The site on this target, a YdhG-like domain-containing protein from Brochothrix, mixes aromatic rings and small residues with charged side chains on its strands and loops. A binder has to cover the nonpolar surface while accommodating the polar groups around it.

Target sequence: MLIMQTEKPKDVAEYISNQAEVARPLLEAIRALIQEAVPEAEETISWNAPFYKHHGMLAGFAAYKQHIRFGVVGSEIDSVIREKLTERGYNVLERGLQIKFDQEIPMVELTQILQTKAQDNEKKQKNKK

Starting minibinder, 72 residues: MSERKRRFLEAVERFLGVPADDLYEIDDPDALYERLLERVKDRSPETIRRIAVAFRFMIFGDADEAIAELEQ

A model of the two together, with the target as the first chain:
């Protein structure tokens, strides 16, 4: 097993390059999906993993030994989307999902989750005053 | 303060063997993480890594996962 690097990666590209080869294509696909869904999102490394901000905290992802985790911050996944993902065989968590290395990325559902969160962030920021 | 944050910090106290006192008062996740890393800067790289992983579970996942990371 590849020994995980303990140092904070400089950027998302470095993070992905340090992960197991089997995970890298999925990590690149999730990165591209986020950039396409929310083009103005700020890409960074927070808490030693890829993290995105858009008028506040948006989303993040990370690789683990047997899966990739994608999550949104501070919001629950809509019940209709949760049902669709569950029926397709994804393990859906309170604020995200696990994607096994042999699963496809649920592009439509993740795009909907990201765009909803981005819009909510924009609305909350404008309504603070 | 959220229940998941409280449960996380209680697990951090057990893991590090010291009180988390002022960490309970920090609402901003970025500020909480920065203060937590400062608290553990002299600990082993493995301890720092486990704190980072557990913190991500607290934010994106389930509090039980965060606690399990610190208790293994």
């Amino acid at each position: 097993m590849l020994i995980m690097q303990t140092e904070k990666p400089k950027d998302v590209a470095e993070y992905i390059s340090n992960q197991a080869e089997v995970a890298r294509p999925l990590l690149e696909a999730i990165r591209a999906l986020i950039q396409e869904a929310v083009p103005e999102a700020e890409e960074t490394i927070s808490w030693n993993a890829p993290f995105y901000k858009h008028h506040g905290m948006l989303a993040g992802f990370a690789a683990y030994k047997q899966h990739i985790r994608f999550g949104v911050v501070g919001s629950e996944i809509d019940s209709v989307i949760r049902e669709k993902l569950t029926e397709r065989g994804y393990n859906v968590l309170e604020r995200g999902l696990q994607i096994k290395f042999d699963q496809e990325i649920p592009m439509v559902e993740l795009t909907q989750i990201l765009q909803t969160k981005a819009q909510d962030n924009e609305k909350k920021q404008k309504n603070k005053k | 303060m959220s229940e998941r944050k409280r449960r996380f910090l209680e697990a951090v106290e057990r893991f590090l063997g010291v009180p988390a006192d002022d960490l309970y008062e920090i609402d901003d996740p970025d500020a909480l993480y920065e203060r937590l890393l400062e608290r553990v800067k002299d600990r082993s790289p493995e301890t720092i890594r486990r704190i980072a992983v557990a913190f991500r579970f607290m934010i994106f996942g389930d509090a039980d996962e965060a606690i399990a990371e610190l208790e293994q």

All structures and binding changes here came from a model's prediction of each variant's interface, not from experiment. Each trial made its replacements in the parent sequence, the best design up to that point, and was compared with it.

## Trial 1: positions 33, 52 and 56

Tyr33→Trp/Ala52→Arg/Arg56→Tyr left predicted binding about the same, and the parent sequence stayed. The binder's Tyr33 and Arg56 had rested against target Trp47, with Arg56 also hydrogen-bonding to its backbone, while Ala52 only grazed it. The variant could not be placed reliably, so the tie said little about these bulkier side chains.

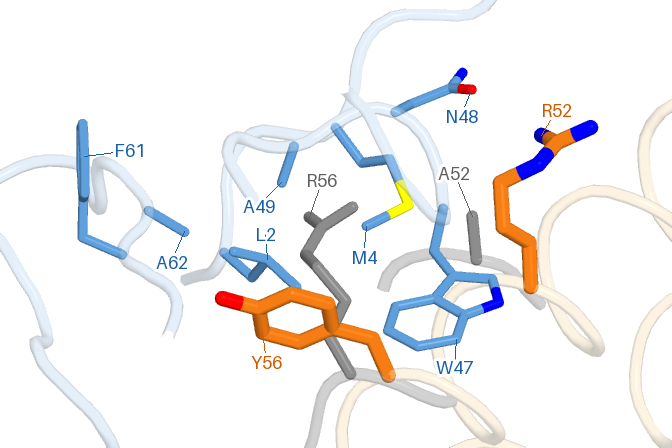
Arg56→Tyr and Ala52→Arg near target Trp47, Asn48 and Ala49, with old side chains in gray, new ones in orange and target residues in blue. In every panel, a dashed line is a polar contact in that particular model; a bond that most other predictions lack is treated as absent in the text.

## Trial 2: positions 51 and 59

Ile51→Leu/Ile59→Val gave a better predicted binder and became the parent sequence. Both positions lay in helix 3, but only 59 steadily touched the target. Valine kept isoleucine's contacts with target Trp47 and Val73, though not the backbone hydrogen bond to Arg95. The binder's Asp30 also reached target Trp47, and its Arg56 reached target Ala62. The smaller side chain may have allowed closer seating, but neither replacement was tested alone.

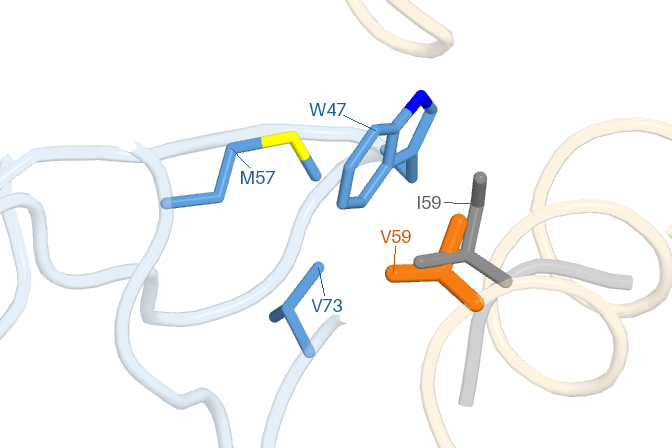
Ile59→Val with target Trp47, Met57 and Val73.

## Trial 3: positions 30 and 34

With Asp30→Tyr/Glu34→Gln in helix 2, computed binding was essentially unchanged, and neither was kept. Tyr30 still lay against target Trp47 but lacked aspartate's hydrogen bond to Ser46. Position 34 made no lasting contact in either form. New packing of helix 3 on target Phe51 and Phe61 may have offset the losses.

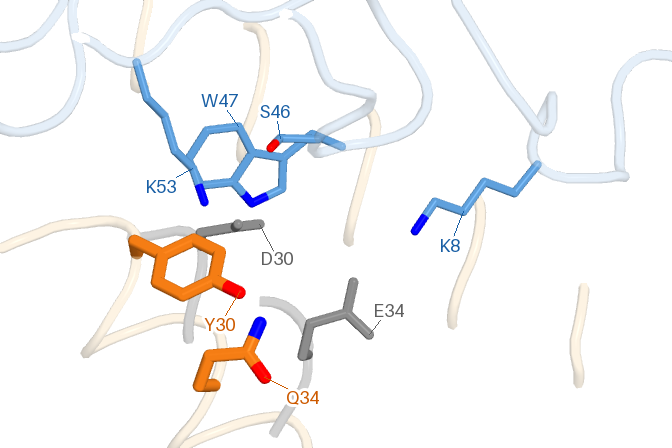
Asp30→Tyr and Glu34→Gln with target Ser46, Trp47 and Lys53.

## Trial 4: positions 37, 57 and 62

Leu37→Met/Phe57→Glu/Asp62→Ser was computed to be unfavorable and was dropped. The binder's Glu57 traded phenylalanine's packing on target Tyr64 and Arg69 for a salt bridge with Arg69. Ser62 removed a negative charge beside target Glu94, and position 37 stayed clear of the interface. Both charge changes looked chemically reasonable, so the contacts did not explain the decline.

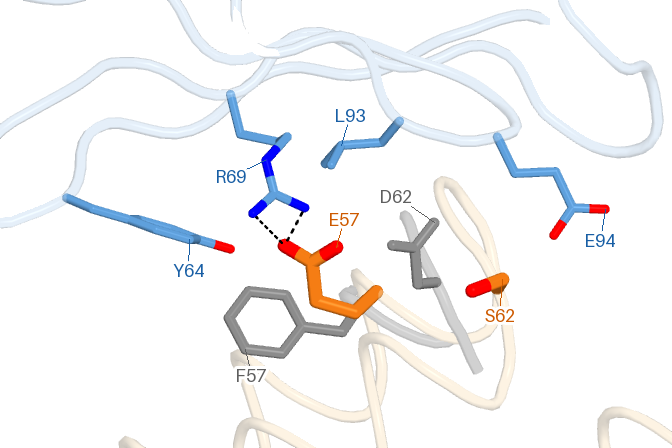
Phe57→Glu and Asp62→Ser with target Tyr64, Arg69 and Glu94.

## Trial 5: positions 53, 57 and 60

Val53→Ile/Phe57→Gly/Phe60→His produced a poorer predicted binder, which was set aside. It had no dependable bound structure. In the parent sequence, Val53 had brushed target Tyr64, Phe57 had met Tyr64 and Arg69, and Phe60 had covered Trp47, Gly60 and Gly71. Glycine tends to destabilize helices and histidine is more polar than phenylalanine, so either could have contributed.

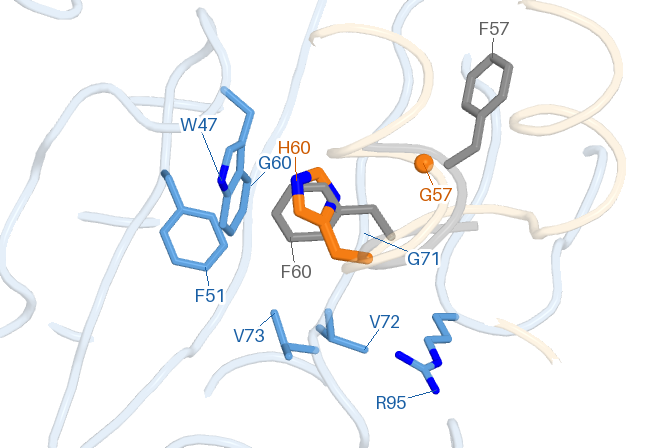
Phe60→His and Phe57→Gly with target Trp47, Phe51, Gly60 and Gly71.

## Trial 6: positions 55 and 62

Phe55→Tyr/Asp62→Pro was computed to be strongly unfavorable and was rejected. The binder's Phe55 had leaned on target Trp47, and its loop residue Asp62 had sat near target Glu94. The variant's position was uncertain. An added hydroxyl may have fitted badly at 55, or proline may have constrained the loop.

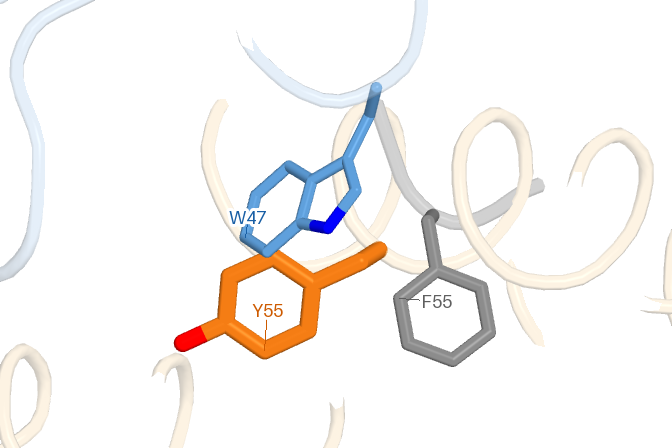
Phe55→Tyr beside target Trp47.

## Trial 7: positions 48 and 62

Ile48→His/Asp62→Ser made a better predicted binder, and both were carried forward. Position 48 had no consistent target contact before or after. Ser62 only skimmed target Glu94, but it removed the like-charge pairing of Asp62. The binder's Ala52 gained contact with target Asn48, while its Phe57 left target Tyr64. Relief of repulsion was plausible, although Ser62 had not been enough to make trial 4 favorable.

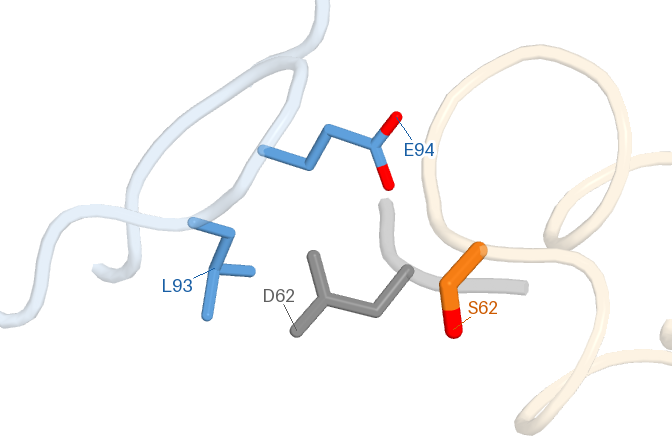
Asp62→Ser with target Leu93 and Glu94.

## Trial 8: positions 55 and 56

Phe55→Trp/Arg56→Lys yielded a much poorer predicted binder and was discarded. Both original side chains had contacted target Trp47, and no reliable placement emerged without them. Tryptophan may have been too large, and lysine, though still positive, lacks the flat, hydrogen-bonding guanidinium group of arginine.

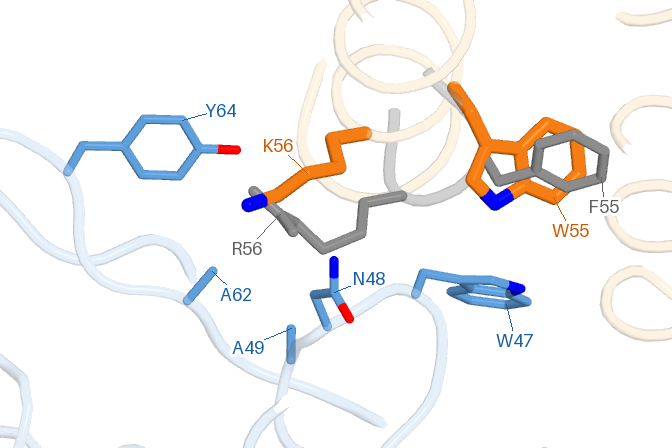
Arg56→Lys and Phe55→Trp with target Trp47, Asn48 and Ala49.

## Trial 9: positions 16, 30 and 57

Leu16→Val/Asp30→Glu/Phe57→Glu was computed to be strongly favorable and became the parent sequence. The binder's Glu57 formed a salt bridge with target Arg69, and both packed against and hydrogen-bonded to Tyr64. Glu30 preserved aspartate's hydrogen bond to target Ser46, contact with Trp47 and salt bridge with Lys53. Position 16, in helix 1, remained off the interface. The binder's Phe60 exchanged target Trp47 and Ala59 for Phe61 and Arg69.

Glu57 had not engaged Tyr64 in trial 4, which suggested that its value depended on the surrounding sequence and on reaching both partners. No single replacement could be credited.

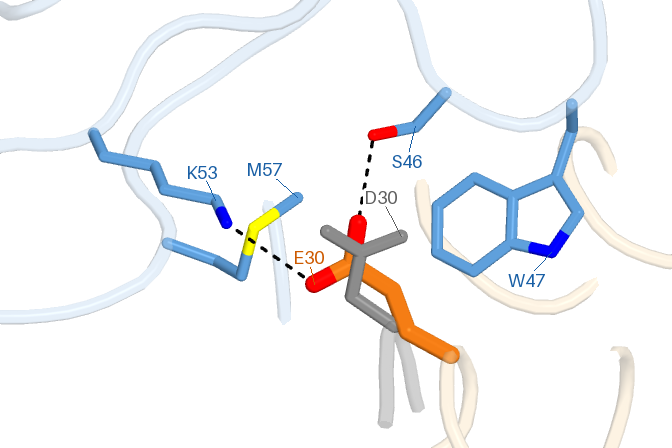
Asp30→Glu with target Ser46, Trp47 and Lys53.

## Trial 10: positions 52 and 60

A poorer predicted binder resulted from Ala52→Leu/Phe60→Met, so the parent sequence stood. Leu52 added target Asn48 to alanine's contact with Trp47. Met60 still covered target Phe51, Gly60, Phe61 and Gly71, but lost Arg69 and a backbone hydrogen bond with Gly96. The binder's Glu57 also stopped packing on target Tyr64. A flexible chain may have filled this glycine-lined surface less well than a flat ring.

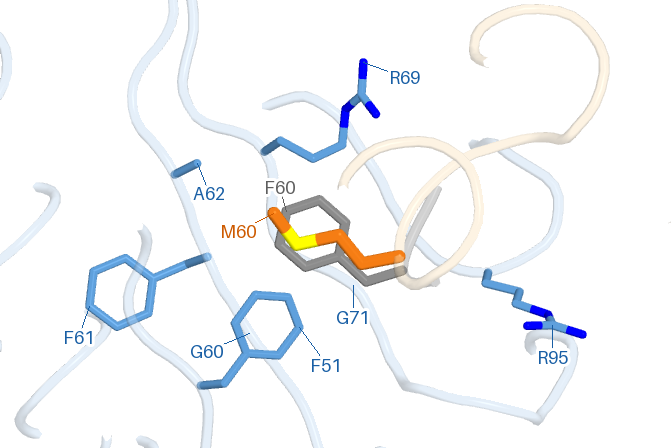
Phe60→Met with target Phe51, Gly60, Phe61, Arg69 and Gly71.

## Trial 11: positions 30, 33 and 60

Glu30→Arg/Tyr33→Arg/Phe60→Glu was computed to be highly unfavorable and was not retained. No trustworthy complex was obtained. The replacements reversed the charge that had paired with target Lys53, removed a ring from Trp47, and put an acid where Phe60 had met a largely nonpolar surface. Any of these could have been costly.

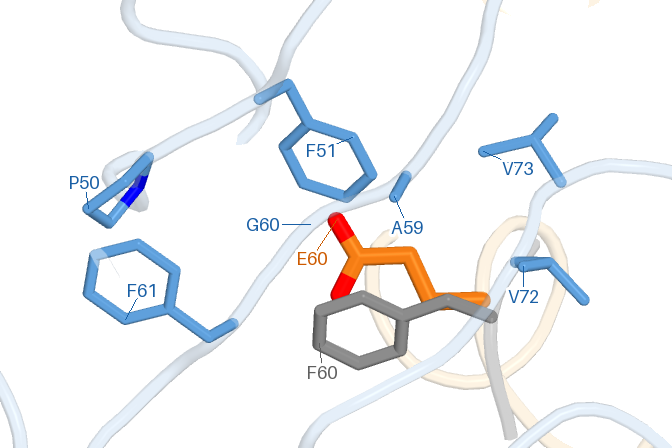
Phe60→Glu, laid onto the parent sequence's pose, with target Phe51, Gly60, Phe61 and Val73.

## Trial 12: positions 29, 55 and 60

Pro29→Lys/Phe55→Leu/Phe60→Leu gave a far poorer predicted binder and was dropped. Proline had touched target Trp47, whereas Lys29 brought a positive charge near target Arg95. Both leucines kept the phenylalanines' packing partners, but position 60 lost its backbone hydrogen bond with target Gly96. Hydrogen bonds to target Ser46 and the Arg95 backbone also disappeared, as did the packing of binder Glu57 on target Tyr64. Repulsion and smaller side chains may both have loosened the fit.

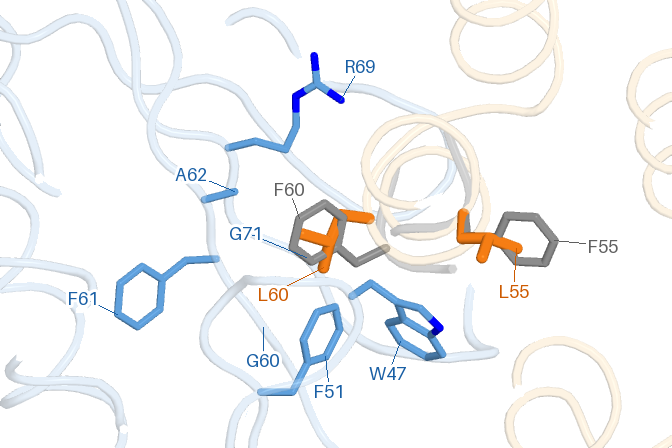
Phe60→Leu and Phe55→Leu with target Trp47, Phe51, Phe61 and Arg69.

## Trial 13: positions 49 and 55

Arg49→Gln/Phe55→Tyr proved strongly unfavorable in the computation and was left out. Position 49 had no stable target contact, and Tyr55 lay against target Trp47 as phenylalanine had. Only the hydrogen bond from binder Glu30 to target Ser46 was lost, hardly explaining so large a decline. Tyr55 had also appeared in trial 6, casting suspicion on its hydroxyl.

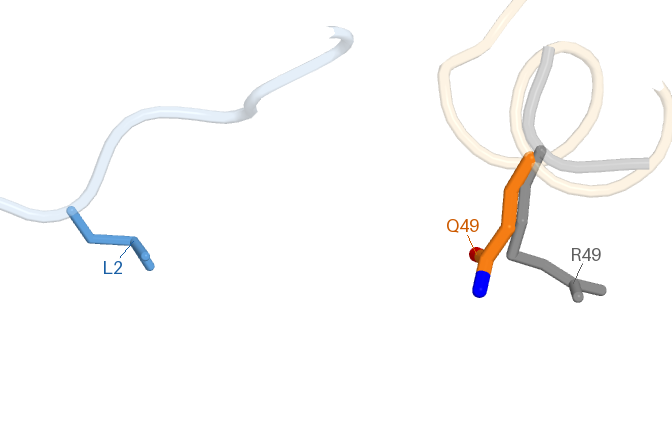
Arg49→Gln with target Leu2.

## Trial 14: positions 56, 57 and 59

Arg56→Trp/Glu57→Arg/Val59→Leu was a much poorer predicted binder and was rejected. The binder shifted on the target. Trp56 touched a broad surface, including target Leu2 and Met4, but lacked arginine's hydrogen bonds to Tyr64 and the Trp47 backbone. Arg57 lost target Tyr64 and the Arg69 salt bridge, while Leu59 retained only Trp47, losing Phe51, Val73 and the Arg95 backbone. Added bulk apparently could not make up for the lost polar pairings.

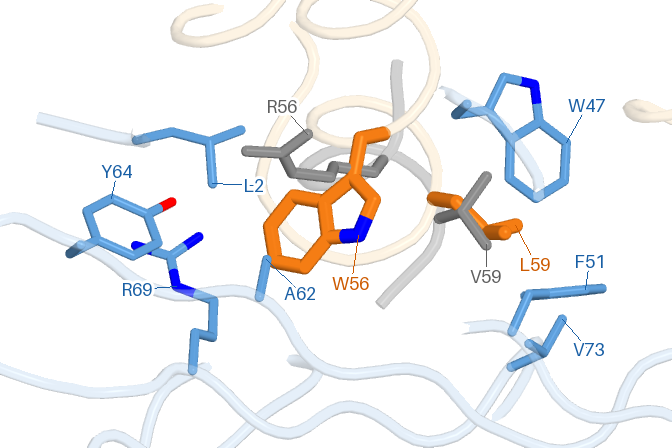
Arg56→Trp and Val59→Leu with target Trp47, Phe51, Tyr64 and Val73.

## Trial 15: positions 23 and 60

Leu23→Ile/Phe60→Met was computed to be very unfavorable, and the parent sequence remained. As in trial 10, Met60 lost target Arg69 and Gly96, and binder Glu57 no longer packed on target Tyr64. The repeated pattern pointed toward methionine. Loop position 23 made no steady target contact, so the larger decline was unexplained.

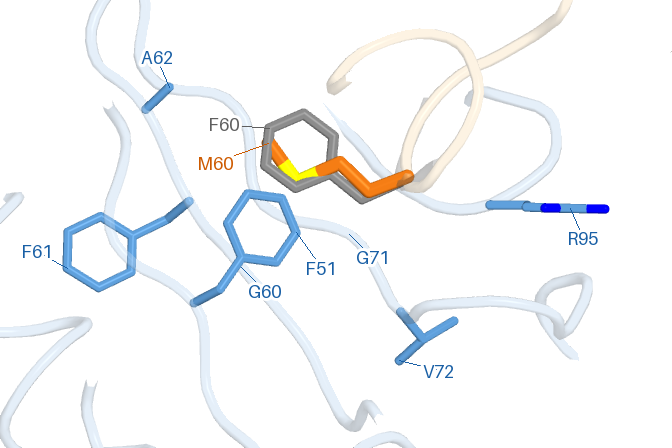
Phe60→Met with target Phe51, Gly60, Phe61 and Gly71.

## Trial 16: positions 32 and 33

Leu32→Gln/Tyr33→Phe led to a far poorer predicted binder and was not adopted. Phe33 kept tyrosine's contact with target Trp47, and position 32 stayed off the interface. Yet helix 3 lost packing on target Ala62 and Tyr64, along with its hydrogen bond to the Arg95 backbone. Polar glutamine or the missing hydroxyl may have disturbed the binder's own structure.

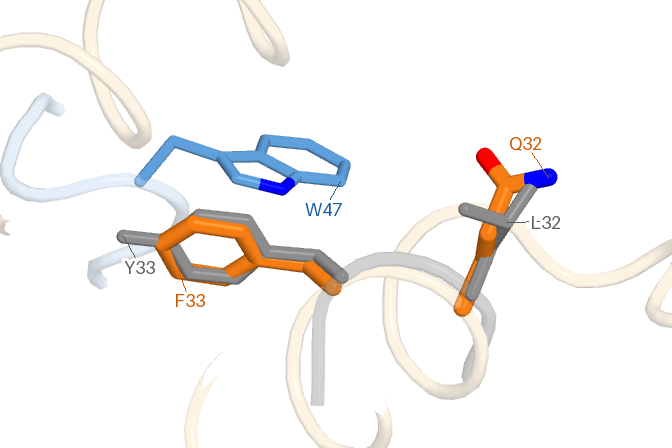
Tyr33→Phe and Leu32→Gln with target Trp47.

## The best design and what the predictions favored

The best design came from trial 9 and carried Leu16→Val/Asp30→Glu/Ile48→His/Ile51→Leu/Phe57→Glu/Ile59→Val/Asp62→Ser. It was a far better predicted binder than the start, with a confidently modelled interface.

Final sequence: MSERKRRFLEAVERFVGVPADDLYEIDDPEALYERLLERVKDRSPETHRRLAVAFREMVFGSADEAIAELEQ

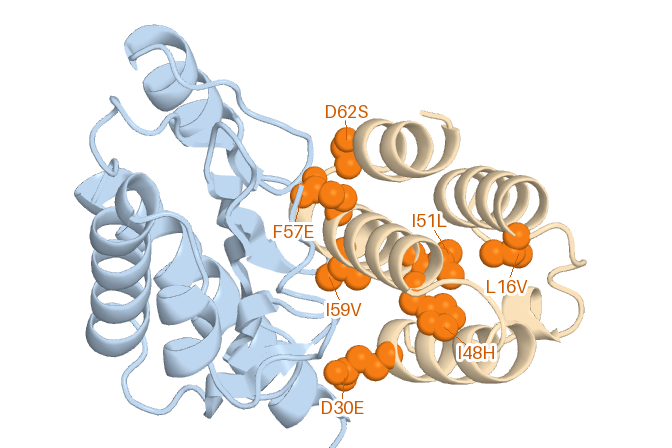
The final complex, with the target in pale blue, the binder in pale orange and side chains that differ from the start as orange spheres.

The predictions favored surrounding target Trp47 with the binder's Pro29, Tyr33, Ala52, Phe55, Arg56 and Val59. They favored phenylalanine at binder position 60, over target Phe51, Gly60, Phe61 and Gly71, and compact valine at 59, against Phe51 and Val73. Around this core, they favored an acid at 30 for target Ser46 and Lys53, arginine at 56 for the Trp47 backbone and Tyr64, glutamate at 57 reaching both Tyr64 and Arg69, and neutral serine at 62 beside Glu94.

Because replacements always came in groups, the cautions were inferences. The predictions argued against replacing binder Phe55 or Phe60, even with similar side chains, and against positive charges at 29, 30 or 57, near the target's Arg95, Lys53 and Arg69. They also advised care at positions without target contacts, since several large losses involved such a replacement alongside a seemingly conservative one.